The starting design was an antibody Fv set against a HicB-like antitoxin of toxin-antitoxin system domain-containing protein.

Target sequence (possibly one domain of the protein): MEETYRFSAVVQKEGKWYVSWCPELDIASQGETIEEAIENLKEALELYLEDEDAQIPAAGQVFTTTVEVSSHAKTSHPVSS

Starting design: VH: QVQLQQSDAELVKPGASVKISCKASGYTFTDYYIHWAKQKPEQGLEWIGYIDPEDGDTKYNEKFKGKATLTADKSSSTAYMQLNSLTSEDSAVYFCKRQKLAHWGQGTTLTVSS VL: DIQMTQSPASLSVSVGETVTITCRASENIGFNFAWYQQKQGKSPQLLVYAANLLKDGVPSRFSGSGSGTQYSLKINSLQSEDFGSYYCQHNVSTPLTFGGGTRLEIK

The prefixes H: and L: mark the antibody's heavy and light chains, each numbered sequentially, and residues without a prefix belong to the target. All structures here are models, and every verdict on binding is a prediction drawn from them rather than a measurement.

The Fv straddled an acidic helix and the strands beside it. CDR-H3 ran along the helix, meeting N40, E43, L47 and E50, while the framework residue L:Y49 rested on A44, L47 and Y48. CDR-L1 and CDR-L3 covered the strands around W17 and Q30. Each step was compared with the best design so far, called the reference.

## Step 1: H:Y32→R/L:S93→A

Together, these changes were predicted to improve binding. In CDR-H1, the tyrosine had packed against E46 and hydrogen-bonded to it, and arginine formed a salt bridge instead, a natural match for an acidic helix. In CDR-L3, alanine leaned on E32 as serine had, while elsewhere H:K100 lost its salt bridge to E36. The new charge pair may explain the gain, but neither change was tested alone. Both entered the reference.

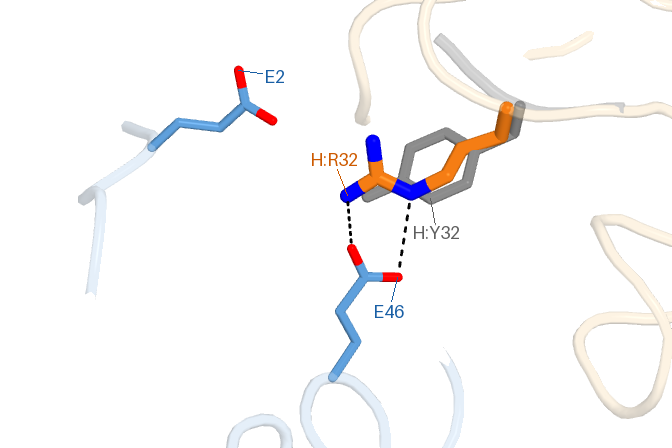
H:Y32→R near target E2 and E46, with the old side chain in gray, the new one in orange and the target's residues in blue. Dashes in these pictures mark polar contacts in a single prediction; only those that persist from model to model count as bonds in the text.

## Step 2: H:K100→Y

The predicted effect was strongly negative. This CDR-H3 lysine had hydrogen-bonded to N40 and, through its backbone, to E43. With tyrosine, the model could not place the antibody reliably. A rigid ring may be a poor substitute for a flexible, positive side chain against this helix.

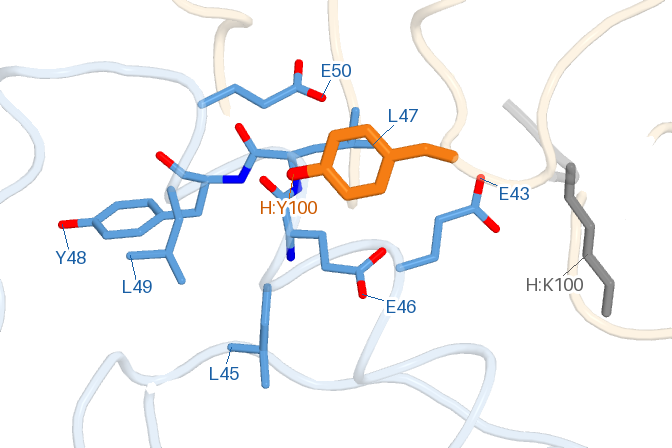
H:K100→Y laid onto the earlier design's pose, with the target stretch from E43 to E50 shown.

## Step 3: H:Q99→M

Methionine at this CDR-H3 position was predicted to impair binding. It packed against E43 just as glutamine had, but the surrounding charges rearranged. H:R98 swapped its salt bridge from E50 to E46, H:K100 regained E36, and H:R32 came close to the similarly charged K42. That repulsion, or a less polar neighbor for E43, may have outweighed the recovered bridge, and glutamine stayed.

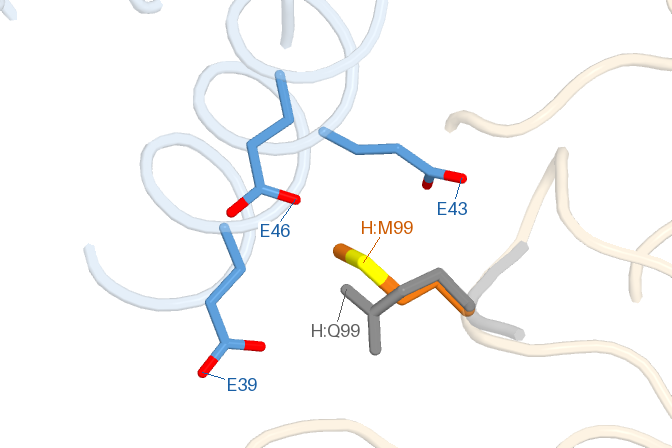
H:Q99→M beside target E39, E43 and E46.

## Step 4: L:D56→S

This CDR-L2 change was predicted to improve binding. The aspartate had sat against D51, putting negative charge next to negative charge. Serine kept the contact while remaining small and polar, so relief from repulsion is the likely explanation. L:S56 joined the reference.

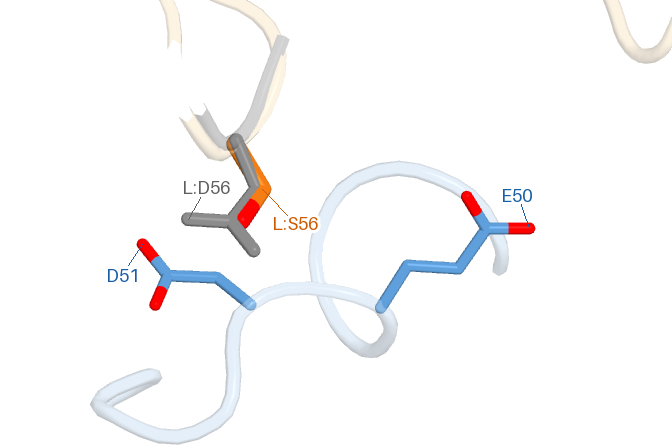
L:D56→S next to target E50 and D51.

## Step 5: L:Y49→R

Arginine here was predicted to impair binding severely. The framework tyrosine had covered A44, L47 and Y48 and hydrogen-bonded to the backbone of Y48, whereas the variant had no dependable pose. Although the helix is acidic overall, this patch is hydrophobic and probably suits a ring much better than a charge.

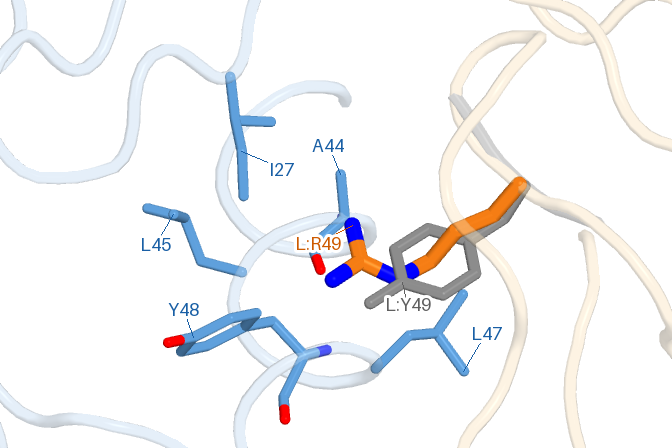
L:Y49→R laid onto the earlier design's pose, among target I27, A44, L45, L47 and Y48.

## Step 6: L:N32→G

Removing this CDR-L1 side chain had a positive predicted effect. Asparagine had packed on S29 and Q30, hydrogen-bonding to S29 and to the Q30 backbone, while glycine only grazed S29. Yet L:I2 and L:A93 now reached W17, and the backbone hydrogen bond to N40 passed from L:V92 to L:N91. The extra room seems to have let the light chain settle against the tryptophan, which may have been worth more than the lost bonds. L:G32 was carried forward.

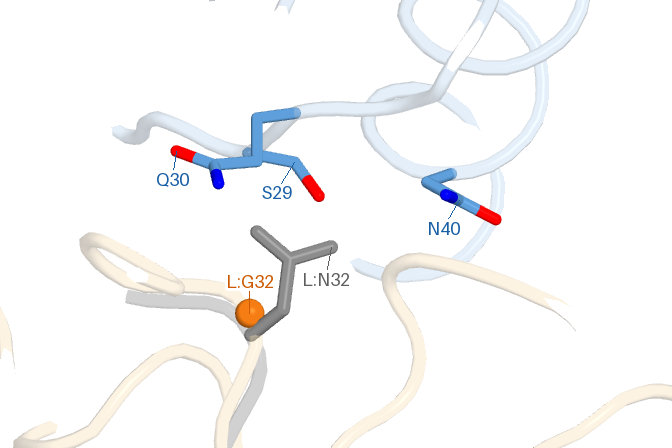
L:N32→G with target S29, Q30 and N40.

## Step 7: L:V92→R

The predicted effect of this CDR-L3 change was negative, and large. Valine had nestled against W17 and Q30, and with arginine no trustworthy arrangement emerged. The site may have too little room for a long side chain, and the positive charge of nearby K16 could add to the difficulty.

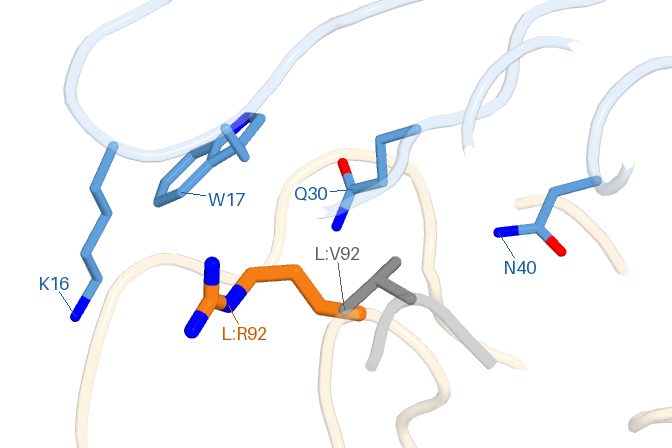
L:V92→R among target K16, W17, Q30 and N40.

## Step 8: L:E27→I

Isoleucine at this CDR-L1 position was predicted to impair binding. It gave up the glutamate's salt bridge with K16 and packed on W17 instead, while L:I29 gained a backbone hydrogen bond to Q30. The charge pair was apparently worth more than these additions, so the reference kept its glutamate.

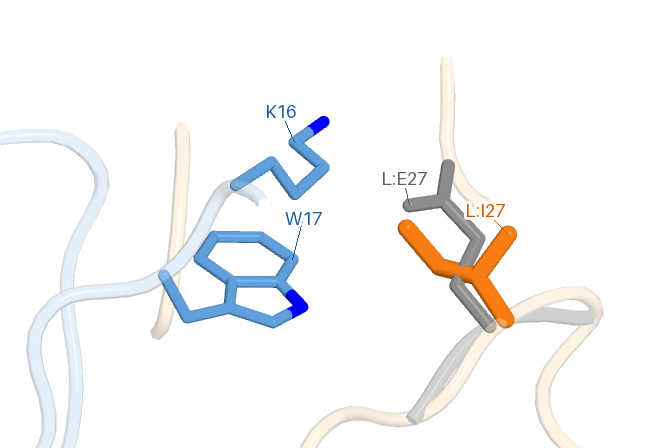
L:E27→I beside target K16 and W17.

## Step 9: L:F31→L/L:Y49→T

This pair was predicted to impair binding greatly. L:F31, in CDR-L1, had rested on A28, and L:Y49 had covered the helix's hydrophobic patch. With both rings gone, the antibody's placement became uncertain. Threonine is probably too short to stand in for the tyrosine, though the loss cannot be assigned to either change alone.

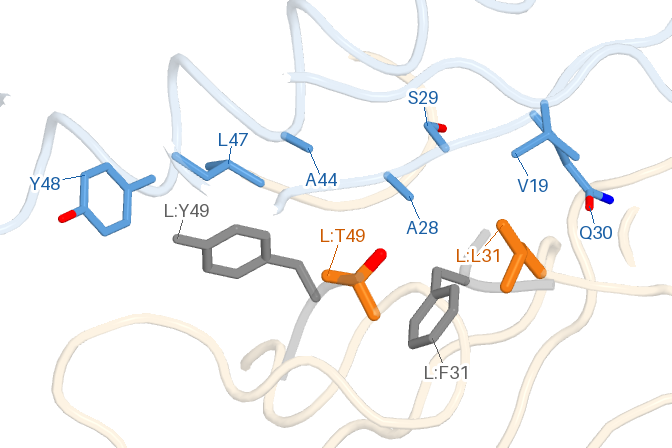
L:F31→L/L:Y49→T with target V19, A28, S29, Q30, A44, L47 and Y48.

## Step 10: L:N91→G

Glycine at this CDR-L3 position had a strongly negative predicted effect. The asparagine's backbone hydrogen bond to N40 survived the change, so the contacts do not explain the result. One possibility is that the side chain helps hold the loop in a shape that glycine leaves too loose.

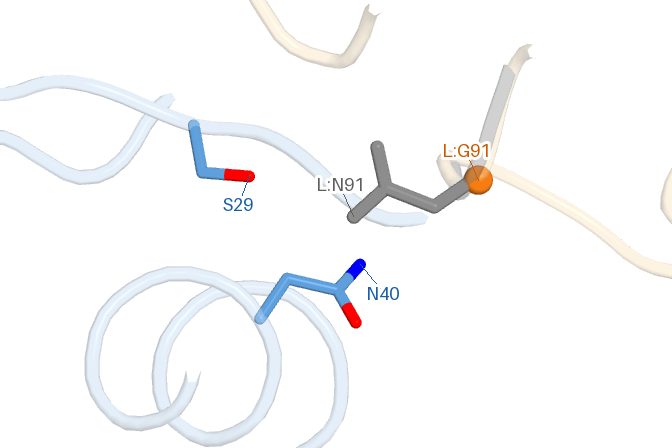
L:N91→G near target S29 and N40.

## Step 11: H:K100→F

Phenylalanine was predicted to impair binding sharply. The backbone bond to E43 remained, but the hydrogen bond to N40 disappeared and the antibody shifted. H:H103 lost its bond to E50, L:N28 its backbone bond to Q30, and L:K55 its packing on L47. Taken with the tyrosine in step 2, this suggests that an aromatic ring here disrupts the fit well beyond CDR-H3.

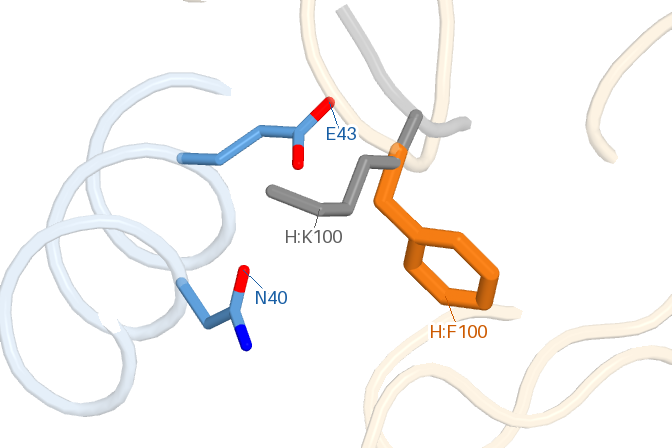
H:K100→F against target N40 and E43.

## Step 12: L:V92→L/L:A93→F

For these CDR-L3 neighbors, the predicted effect was heavily negative. Valine had touched W17 and Q30, and alanine W17 and E32, but the enlarged pair yielded no convincing pose. Both changes kept the loop hydrophobic, so crowding is a plausible cause, as in step 7. Their separate contributions are unknown.

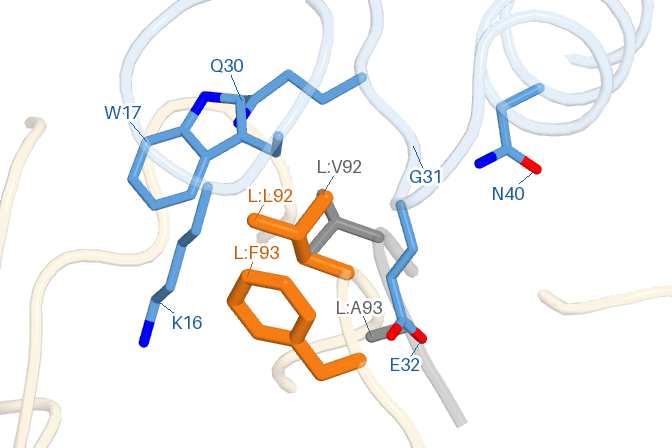
L:V92→L/L:A93→F among target K16, W17, Q30, G31, E32 and N40.

## Step 13: L:F31→L/L:N91→R

The combination was predicted to impair binding by a wide margin. The original residues had supplied packing on A28 and a backbone bond to N40, and the variant could not be positioned with confidence. Arginine may be too bulky where CDR-L3 meets the helix, but the leucine, also present in step 9, could share responsibility.

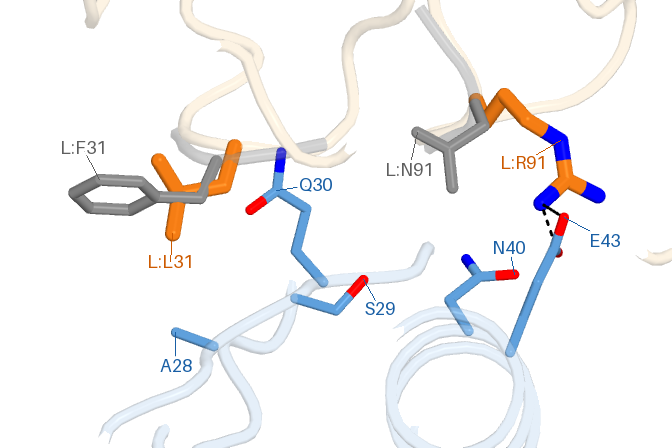
L:F31→L/L:N91→R with target A28, S29, Q30, N40 and E43.

## Step 14: L:G30→D

The predicted effect of this CDR-L1 change was negative. Glycine had only brushed Q30, whereas aspartate made a backbone hydrogen bond to it but brought its charge close to E14. L:F31 added packing on V19 and S29 and a backbone bond to Q30, while L:N28 lost its own bond to Q30. Repulsion or a reshaped loop may have outweighed the added contacts, and glycine was retained.

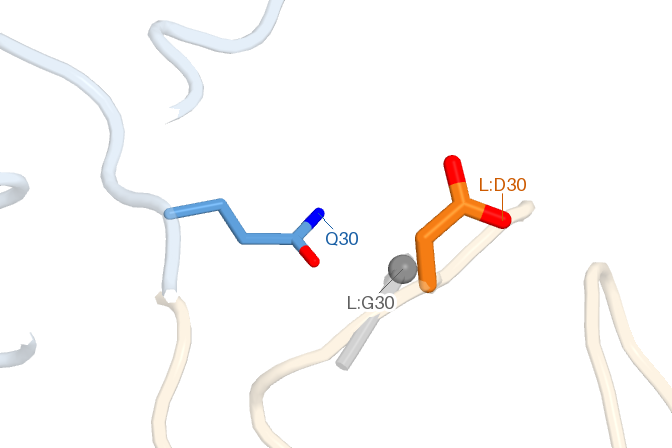
L:G30→D next to target Q30.

## Step 15: L:I29→L

This swap left predicted binding about the same. Both side chains made only glancing contact with Q30, so exchanging similar hydrophobic residues at this CDR-L1 position probably altered little that the target could sense. The reference kept isoleucine.

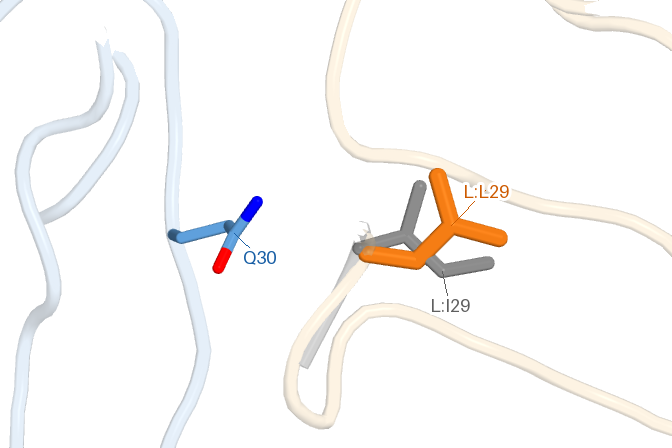
L:I29→L near target Q30.

## Step 16: L:F31→N/L:L53→I

The predicted effect of this pair was essentially neutral. Asparagine took over the phenylalanine's contact with A28, and in CDR-L2 isoleucine packed on I27 as leucine had. Unless the changes offset each other, L:F31 did not need its ring, which points tentatively to the partner changes in steps 9 and 13. Neither change was adopted.

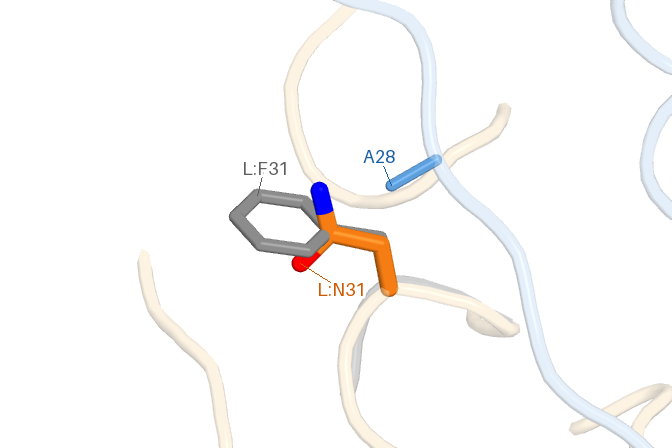
L:F31→N beside target A28.

## Step 17: H:L101→I/L:Y49→L

These changes were predicted to impair binding substantially. In CDR-H3, isoleucine preserved the backbone bond to E43 and the packing on E43 and L47. Leucine in place of L:Y49 still touched A44, L47 and Y48 but could not hydrogen-bond to the Y48 backbone, and both L:L46 and L:K55 lost their packing on L47. Losing the tyrosine may have loosened this cluster, although the branched isoleucine could also have contributed.

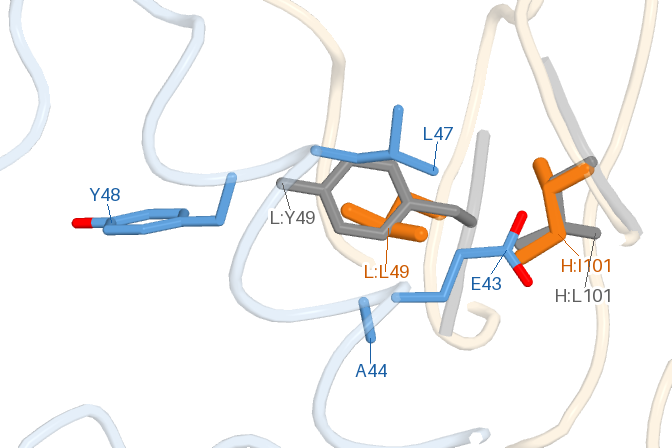
H:L101→I/L:Y49→L against target E43, A44, L47 and Y48.

## The resulting design

The best design was the reference from step 6, carrying H:Y32→R/L:N32→G/L:D56→S/L:S93→A. It was predicted to bind far better than the starting Fv, with a confidently modeled interface.

Final sequences: VH: QVQLQQSDAELVKPGASVKISCKASGYTFTDRYIHWAKQKPEQGLEWIGYIDPEDGDTKYNEKFKGKATLTADKSSSTAYMQLNSLTSEDSAVYFCKRQKLAHWGQGTTLTVSS VL: DIQMTQSPASLSVSVGETVTITCRASENIGFGFAWYQQKQGKSPQLLVYAANLLKSGVPSRFSGSGSGTQYSLKINSLQSEDFGSYYCQHNVATPLTFGGGTRLEIK

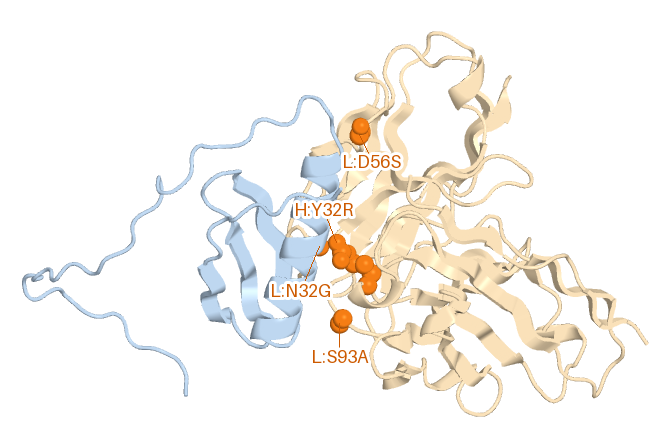
The whole final complex, with the target in pale blue, the binder in pale orange and the side chains that differ from the start as orange spheres.

## What this target wants

On the helix, the predictions favor covering the hydrophobic A44, L47 and Y48 with L:Y49, whose tyrosine offers both a ring and a hydrogen bond, flanked on L47 by H:L101, L:L46 and L:K55. Every variant lacking that tyrosine fared far worse, though only arginine was tested alone. Around this patch they favor polar or positive residues: glutamine at H:Q99 against E43, lysine at H:K100 reaching N40, and H:H103 and L:K55 facing E50. H:R32 paired with E46 fits the same pattern, although its benefit was seen only alongside L:A93.

On the strands, the predictions favor a close fit made with small side chains: glycine at L:G30 and L:G32, and the compact L:V92 and L:A93 against W17. They also favor keeping the acidic L:E27 opposite K16 and the asparagine at L:N91 near N40. L:I29, L:F31 and L:L53 looked more tolerant, at least of the replacements in steps 15 and 16.

The predictions argue against acidic side chains near D51 or E14, aromatic rings in place of H:K100, and extra bulk in CDR-L3. Added contacts alone were a poor guide on this target, where matching the local charge and leaving the loops room to settle appeared to matter more.